Student: The target is an aminopeptidase P family N-terminal domain-containing protein from Hyphomicrobiales.

Target sequence: MTIPSDIIQGQESAFPKEEYTRRQALAREGLAAAGLDALVVTGPENIFYLTGQQTPGYYTFQALILPADGDPVFLIRQLEYFNFIANTFISDAVVYQDGEDPIGLLVKLIESRGLASRRIAIDKRGWFLPIAVYEALQARLGTIGDGAGVIETFRAIKS

Starting minibinder: QEDEEFKRYFKILLKNIKRIIKVLEKKAKNNKKDKELVKKMLRLYRRLEKRVKNNDPKDAEEIIELVEQIIELAQKFQ

Modelled complex:
Amino acid sequence: MTIPSDIIQGQESAFPKEEYTRRQALAREGLAAAGLDALVVTGPENIFYLTGQQTPGYYTFQALILPADGDPVFLIRQLEYFNFIANTFISDAVVYQDGEDPIGLLVKLIESRGLASRRIAIDKRGWFLPIAVYEALQARLGTIGDGAGVIETFRAIKS
Amino acid sequence: QEDEEFKRYFKILLKNIKRIIKVLEKKAKNNKKDKELVKKMLRLYRRLEKRVKNNDPKDAEEIIELVEQIIELAQKFQ
């Protein structure tokens, strides 16, 4: 996605950029402590907590790839493009059209970022993890870890 | 319920599109190509706004197409 570099992003974000930077840093620490190279986040609460991105749209698929090293990247529905710019300070996104296969595109995005052979975790315990996402990741990438420990680290919320 | 969520969603979307067009308009101040892109974006935005406010289910595909066209124009800015 090629947004002009001087567009002010995050104008509708709930918190300053520094807070999301802090939350993402905690997630990276959790990844390192668990020996993991990336977290794939599909749950809307965790995406919102880490980045400020949210959609009022019902059941719109989106995913965040947060590597332990390197820049995070989103997969978002094309219709979300301008809301995404308004909600989050993350500027790197792949946009999918209606009629495309967003799960296949997520796998390709993971591959394009050099993560295909790496240790990837996902929040398996979230309400909004589609089984098809997990199955597609596992089929193409092998073992997918449980991201629960990483999520506990960055949320600082204990049950 | 779904109808009210759709209205709220597109109201927010229109607000954010307009905000971005305003930023691009300022950027285009001294660039003839960019001024023409903003003009096209504004025409598409006004059509989008009308379709969203009419809230006619027959317009759903056109609404998506208008957003796609506005995105394509926005991506041409340097």
């Amino acid at each position: 996605m090629t947004i002009p570099s001087d567009i002010i992003q995050g104008q509708e974000s709930a918190f300053p950029k520094e807070e999301y930077t802090r939350r993402q840093a905690l997630a990276r620490e959790g990844l390192a402590a668990a020996g993991l190279d990336a977290l794939v986040v599909t749950g809307p609460e965790n995406i919102f907590y880490l980045t400020g991105q949210q959609t009022p749209g019902y059941y719109t698929f989106q995913a965040l790839i947060l590597p332990a090293d390197g820049d995070p990247v989103f997969l978002i529905r094309q219709l979300e493009y301008f809301n995404f710019i308004a909600n989050t300070f993350i500027s790197d996104a792949v946009v999918y059209q209606d009629g495309e296969d967003p799960i296949g595109l997520l796998v390709k995005l993971i591959e394009s970022r050099g993560l295909a052979s790496r240790r990837i975790a996902i929040d398996k315990r979230g309400w909004f993890l589609p089984i098809a996402v997990y199955e597609a990741l596992q089929a193409r990438l092998g073992t997918i870890g449980d991201g629960a420990g990483v999520i506990e680290t960055f949320r600082a919320i204990k049950s | 319920q779904e109808d009210e969520e759709f209205k709220r969603y597109f109201k927010i979307l229109l607000k954010n599109i307009k905000r971005i067009i305003k930023v691009l308009e300022k950027k285009a101040k001294n660039n003839k190509k960019d001024k023409e892109l903003v003009k096209k974006m504004l025409r598409l935005y006004r059509r989008l706004e009308k379709r969203v406010k009419n809230n006619d289910p027959k317009d759903a595909e056109e609404i998506i197409e208008l957003v796609e066209q506005i995105i394509e124009l926005a991506q041409k800015f340097q």

Tutor: All the structures and binding outcomes here are computed predictions, with no measurements behind them.

Student: Binder Ile20 packs against target Ile7, Phe82 and Ile85, while binder Leu24 and Lys27 touch target Pro4. Is binding impaired by changing isoleucine 20 to leucine, leucine 24 to histidine and lysine 27 to methionine?

Tutor: Yes, predicted binding is severely impaired. No reliable pose emerges. Reshaping this hydrophobic patch may spoil the fit, but no single substitution can be blamed.

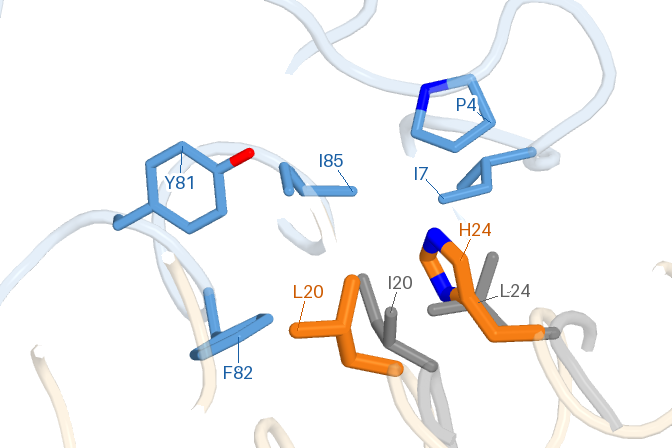
Isoleucine 20 to leucine and leucine 24 to histidine, overlaid on the earlier pose, with old side chains gray, new ones orange and target residues, including Pro4, Ile7 and Phe82, blue. Each close-up shows one of several predicted models, with close polar atoms joined by dashes; some don't hold up in repeat predictions, and the text doesn't count them.

Student: Binder Ile17, on the first helix, rests against target Phe82. How does isoleucine 17 to tyrosine affect the bound state?

Tutor: The modelled bound state is greatly destabilised. The binder cannot be placed with confidence, perhaps because there is no room for a large ring.

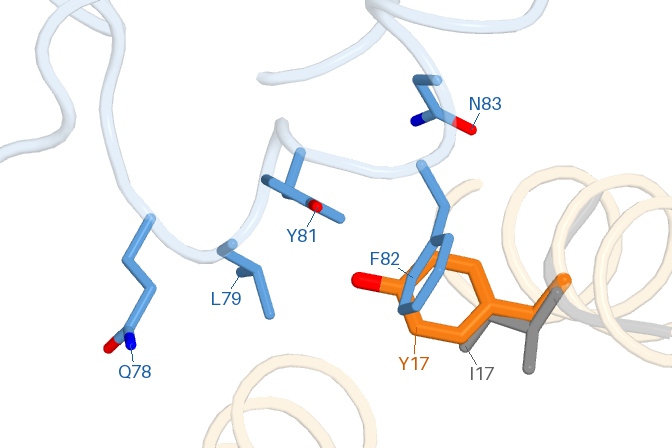
Isoleucine 17 to tyrosine, overlaid on the earlier pose near target Leu79 and Phe82.

Student: Binder Ile70 meets the same phenylalanine from the third helix. Would binding get stronger with isoleucine 70 to tyrosine?

Tutor: No, it is predicted to weaken sharply. Again there is no dependable pose, suggesting that space around target Phe82 is tight here too.

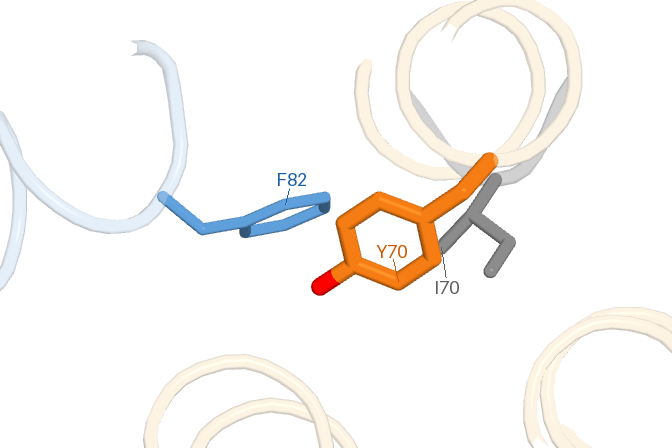
Isoleucine 70 to tyrosine, overlaid on the earlier pose beside target Phe82.

Student: Binder Val23 touches target Ile7, binder Ala74 touches target Phe82, and Asn54 on the binder's second helix has no lasting target contact. Which way does binding move with valine 23 to serine, asparagine 54 to aspartate and alanine 74 to tyrosine?

Tutor: Steeply upward in the prediction, so this variant becomes the running best. Tyr74 packs against target Pro4, Tyr81 and Phe82 and hydrogen-bonds to the proline's backbone. The binder's terminal Gln78 also reaches that proline. Ser23 keeps the old contact, and Asp54 has none. The tyrosine plausibly fills space that alanine leaves empty, though the three substitutions arrive together.

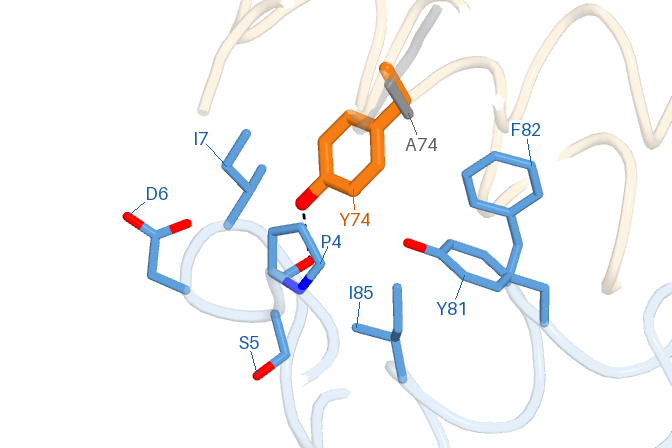
Alanine 74 to tyrosine among target Pro4, Tyr81, Phe82 and Ile85.

Student: Binder Glu5 now touches target Pro56, binder Ile12 target Glu12, and binder Ile20 target Ile8 and Phe82. Could glutamate 5 to isoleucine, isoleucine 12 to tyrosine and isoleucine 20 to aspartate give a tighter hold?

Tutor: No, a far looser hold is expected, with no trustworthy pose. Burying aspartate among hydrophobic residues is a likely cost, although the other substitutions may contribute.

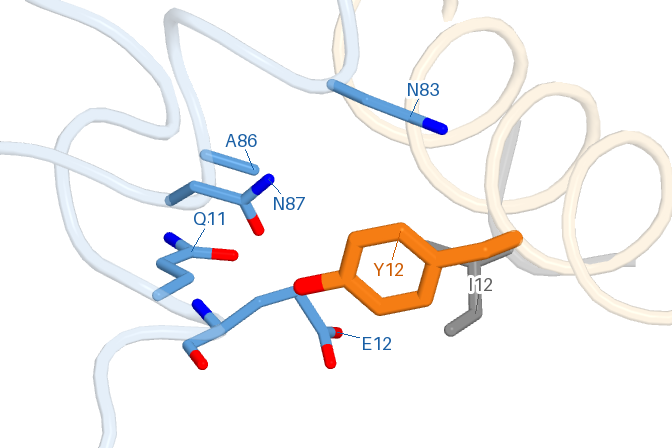
Isoleucine 12 to tyrosine, overlaid on the earlier pose near target Glu12 and Asn83.

Student: Binder Tyr9 lies against target Pro56, Glu80 and Asn83, hydrogen-bonding to target Glu80 and the Leu79 backbone. Binder Glu2 touches target Tyr58, and Asn31 in a binder loop has no steady partner. Is binding impaired by glutamate 2 to alanine, tyrosine 9 to asparagine and asparagine 31 to serine?

Tutor: Yes, heavily, according to the prediction. Asn9 keeps only target Pro56, and neither Ala2 nor Ser31 engages the target. Losing the ring and both hydrogen bonds is the likeliest explanation.

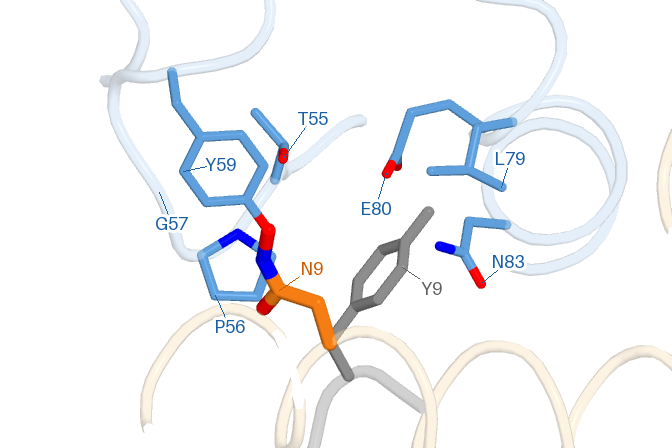
Tyrosine 9 to asparagine near target Pro56, Leu79 and Glu80.

Student: Binder Ile64 leans on target Asp98. What does isoleucine 64 to lysine do to the bound state?

Tutor: The computed bound state is strongly destabilised, even though Lys64 forms a salt bridge with that aspartate. Contacts rearrange along the binder's first helix, and the ion pair may not repay the cost of shedding water.

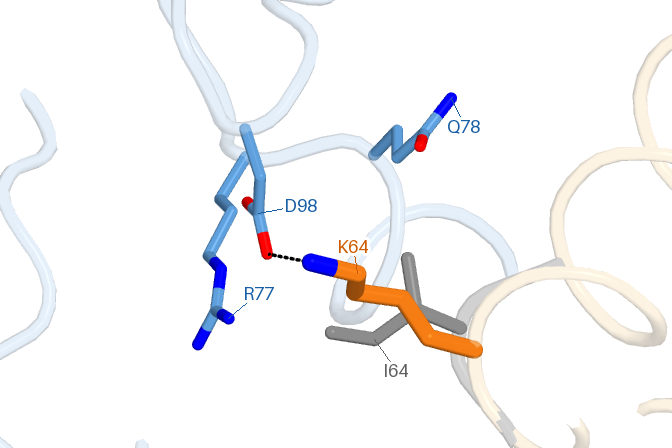
Isoleucine 64 to lysine near target Arg77 and Asp98.

Student: Binder Glu2, Tyr9 and Ile12 still have the contacts described. Would binding strengthen with glutamate 2 to asparagine, tyrosine 9 to asparagine and isoleucine 12 to valine?

Tutor: No, it is expected to weaken. Asn2 loses target Tyr58, and Val12 only grazes target Asn83. Asn9 touches target Pro56 and hydrogen-bonds to its backbone, which may partly make up for the missing tyrosine.

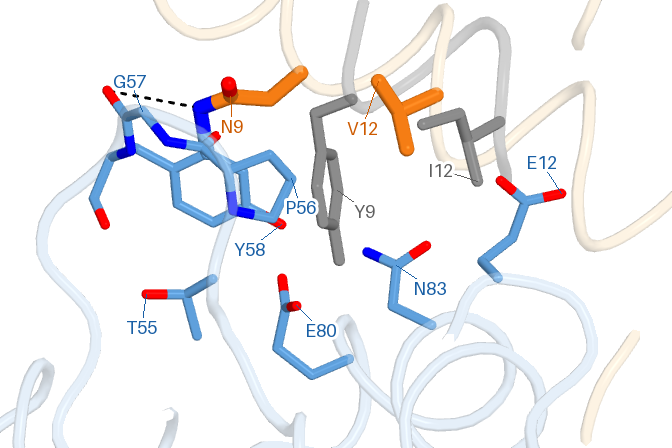
Tyrosine 9 to asparagine and isoleucine 12 to valine near target Glu12, Pro56 and Asn83.

Student: Binder Ser23 sits against target Ile7. Which direction does binding take with serine 23 to glycine?

Tutor: Predicted binding moves upward, making this the running best. Gly23 hardly meets that isoleucine, but binder Ile20 now reaches it, and binder Tyr74 gains target Ile85. Removing a polar side chain may let the hydrophobic surfaces settle closer, despite glycine's usual cost in a helix.

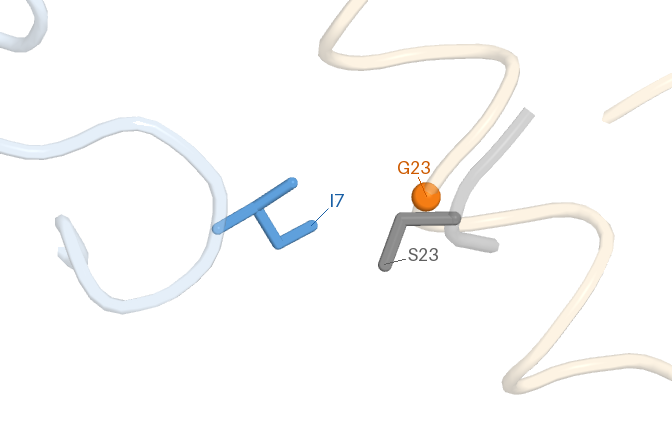
Serine 23 to glycine beside target Ile7.

Student: Binder Leu13 contacts target Asn83. Could leucine 13 to phenylalanine tighten the hold?

Tutor: No, the modelled hold is much looser. Phe13 lies against target Leu79 instead, and binder Tyr9 and Phe10 lose their packing there. The ring seems to displace its neighbours.

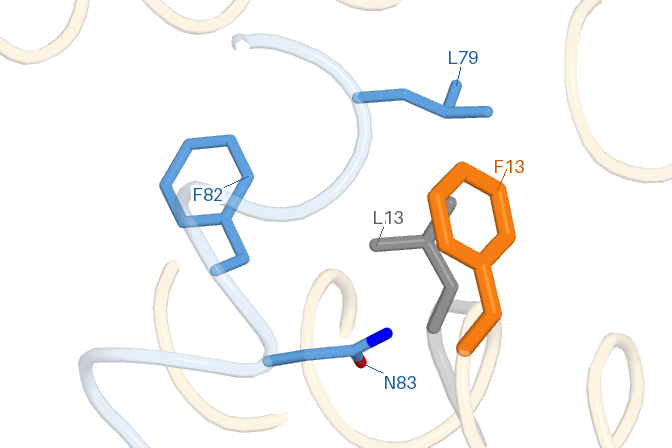
Leucine 13 to phenylalanine near target Leu79 and Asn83.

Student: Binder Asn16 touches target Ile8 and hydrogen-bonds to target Asn83. Does asparagine 16 to glutamate impair binding?

Tutor: Yes, the predicted loss is large. The pose shifts, and Glu16 lies against target Phe82, Ile85 and Ala86 without that hydrogen bond. A charge probably suits such nonpolar surroundings poorly.

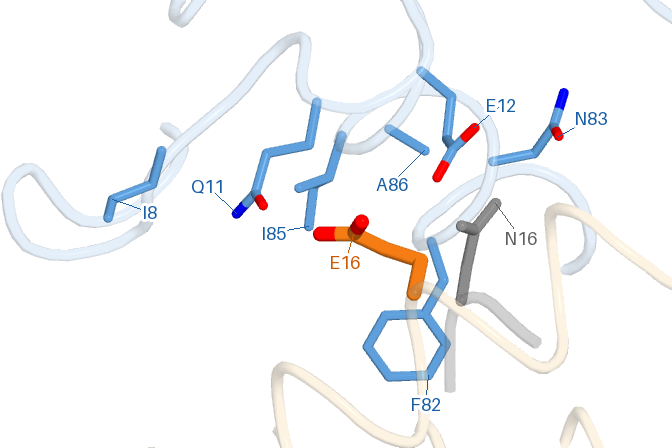
Asparagine 16 to glutamate near target Phe82, Asn83, Ile85 and Ala86.

Student: Binder Glu2 now only brushes target Tyr58. How would you characterise the effect of glutamate 2 to leucine on the bound state?

Tutor: The computed bound state is essentially unaltered, and the running best stays. Leu2 makes no persistent contact, so this tip of the helix probably contributes little.

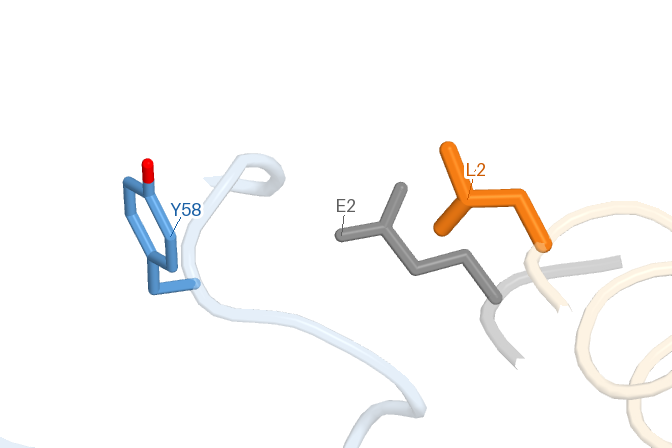
Glutamate 2 to leucine near target Tyr58.

Student: Binder Arg19 packs against target Ile8 and forms a salt bridge with target Glu12. Would arginine 19 to lysine strengthen binding?

Tutor: No, predicted binding weakens. Lys19 keeps the salt bridge but loses the packing, suggesting that arginine's shape matters as well as its charge.

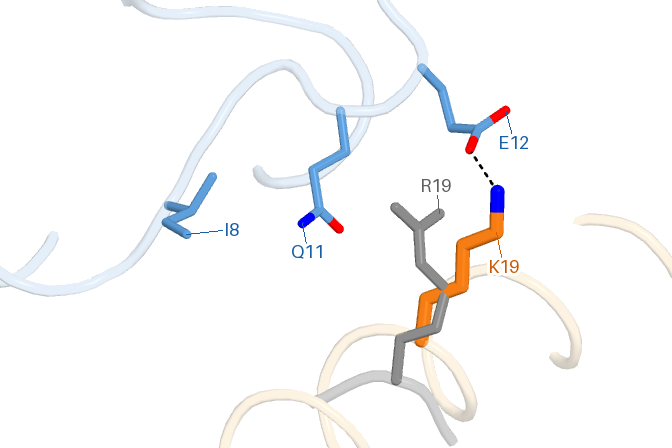
Arginine 19 to lysine near target Ile8 and Glu12.

Student: Binder Tyr74 touches target Pro4, Tyr81, Phe82 and Ile85, with its hydrogen bond to the proline's backbone. Where does binding go with tyrosine 74 to arginine?

Tutor: Far downward in the prediction. Arg74 forms a salt bridge with target Asp6 but retains only Phe82 of the old partners. This supports the idea that the tyrosine's broad packing and hydrogen bond anchor this end.

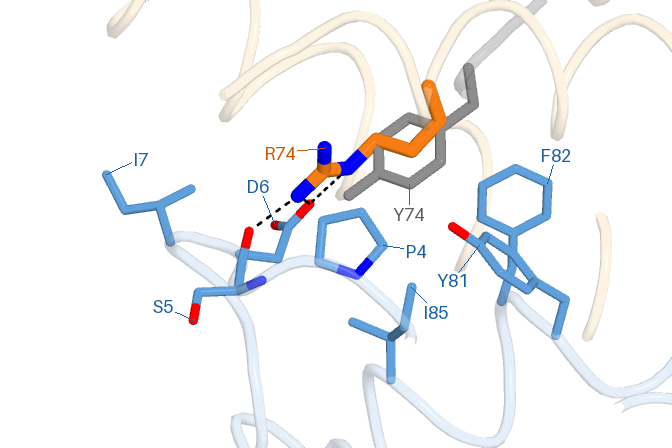
Tyrosine 74 to arginine near target Pro4, Asp6 and Phe82.

Student: Binder Glu5 grazes target Pro56 and Tyr58, binder Leu13 meets target Asn83, and binder Ile71 contacts target Gln78, Tyr81 and Phe82. Could glutamate 5 to leucine, leucine 13 to tryptophan and isoleucine 71 to tryptophan give a tighter hold?

Tutor: No, the expected hold is far looser. Leu5 just brushes target Pro56, Trp71 adds target Val95, and Trp13 adds packing and a backbone hydrogen bond at target Leu79. However, binder Tyr9 and Phe10 lose their packing on that leucine, as they do with Phe13, so crowding may outweigh the gains.

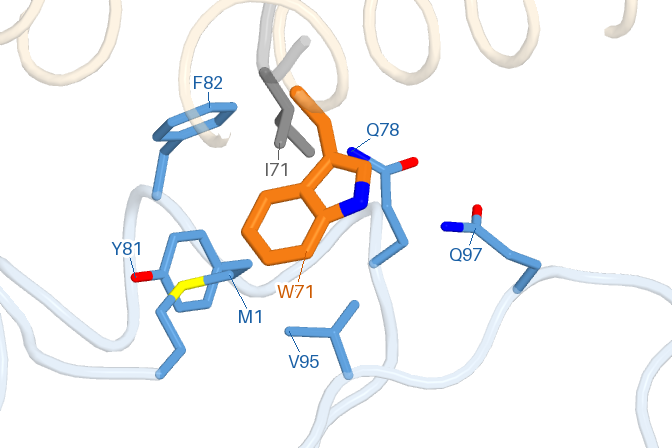
Isoleucine 71 to tryptophan near target Tyr81, Phe82 and Val95.

Student: Is binding impaired by leucine 13 to glutamate, at that same contact with target Asn83?

Tutor: Yes, modelled binding is badly impaired. Glu13 hydrogen-bonds to the asparagine, but that probably cannot compensate for replacing hydrophobic packing with a partly buried charge.

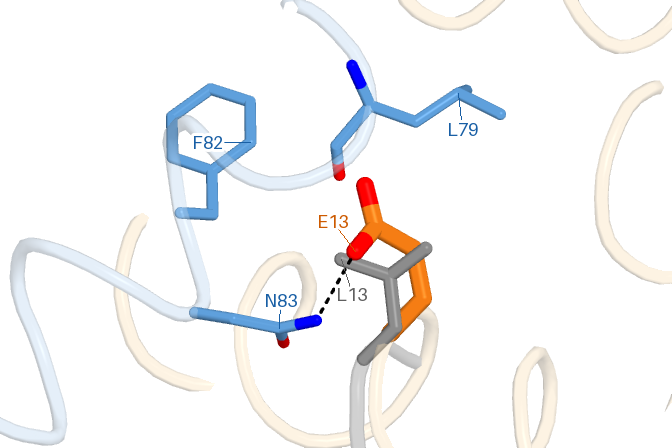
Leucine 13 to glutamate near target Leu79, Phe82 and Asn83.

Student: Binder Ile64 lightly touches target Arg77, Gln78 and Asp98, binder Val67 meets target Leu79, and binder Ile71 sits as before. How do isoleucine 64 to aspartate, valine 67 to threonine and isoleucine 71 to tryptophan affect the bound state?

Tutor: It is predicted to be greatly destabilised. Asp64 pairs with target Arg77 but lies near the like charge of target Asp98. Thr67 keeps the leucine contact, and Trp71 adds target Val95 and Gln97. Repulsion, added polarity and bulk could each contribute.

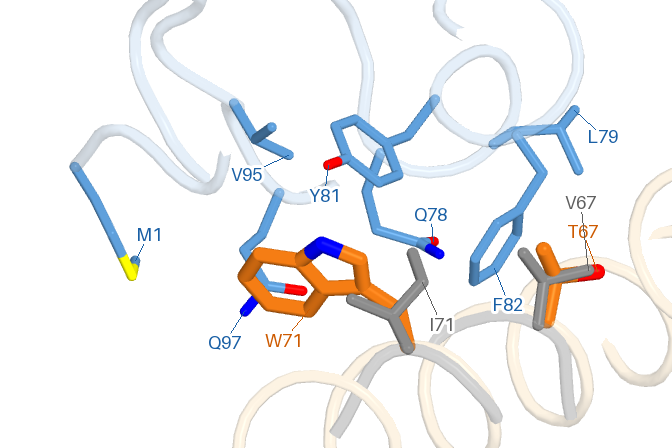
Isoleucine 71 to tryptophan and valine 67 to threonine near target Leu79, Val95 and Gln97.

Student: Binder Phe10 rests on target Leu79, with binder Glu5 still skimming target Pro56 and Tyr58 and binder Leu13 against target Asn83. Would glutamate 5 to valine, phenylalanine 10 to tyrosine and leucine 13 to alanine make binding stronger?

Tutor: No, computed binding is much weaker. Val5 packs against target Pro56 and Tyr10 keeps target Leu79, but Ala13 scarcely reaches target Leu79 and Asn83. A gap left by the alanine is a plausible cause, though its effect is not isolated.

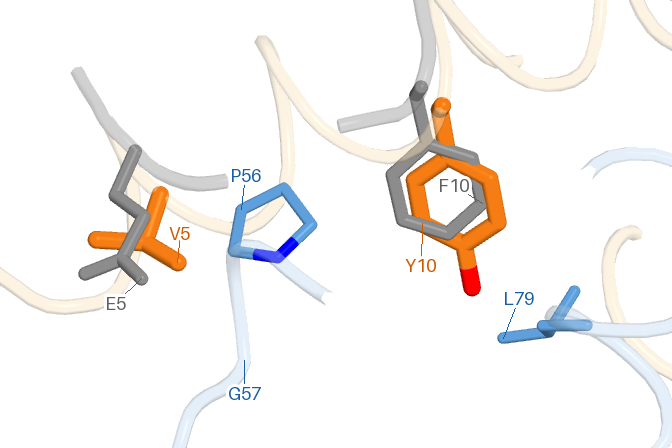
Glutamate 5 to valine and phenylalanine 10 to tyrosine near target Pro56 and Leu79, with the old binder overlaid on the new pose.

Student: Which design is best overall?

Tutor: The one carrying valine 23 to glycine, by way of serine, along with asparagine 54 to aspartate and alanine 74 to tyrosine. Its predicted binding is far better than the starting design's, and its interface is modelled with confidence.

Final sequence: QEDEEFKRYFKILLKNIKRIIKGLEKKAKNNKKDKELVKKMLRLYRRLEKRVKDNDPKDAEEIIELVEQIIELYQKFQ

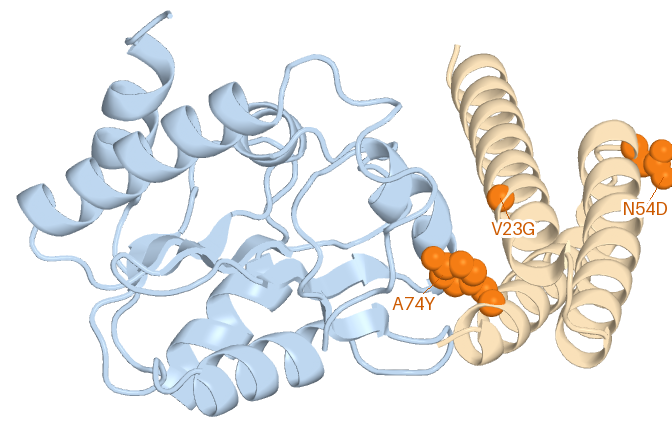
The final complex, with the target pale blue, the binder pale orange and side chains that differ from the start as orange spheres.

Student: What does this target want from a binder?

Tutor: The predictions favour a snug hydrophobic collar around target Phe82, made by binder Ile17, Ile20, Ile70 and Ile71. Beside it, they favour tyrosine at binder position 74, reaching the backbone of target Pro4, and glycine over serine at 23, facing target Ile7.

Further along, binder Tyr9 hydrogen-bonds to target Glu80 and the Leu79 backbone, while binder Phe10 and Val67 cover that leucine. Binder position 13 does best with leucine, as every variant with something larger, smaller or charged there fares much worse. The predictions also prefer a neutral asparagine at 16 for target Asn83, and arginine at 19 for both target Glu12 and Ile8.

They argue against tyrosine at binder positions 17 and 70, against shrinking Tyr9, and against the charges tried at 13, 16, 20, 64 and 74, although some of these come only with other substitutions. In these models, a new salt bridge or hydrogen bond does not make up for disturbed packing.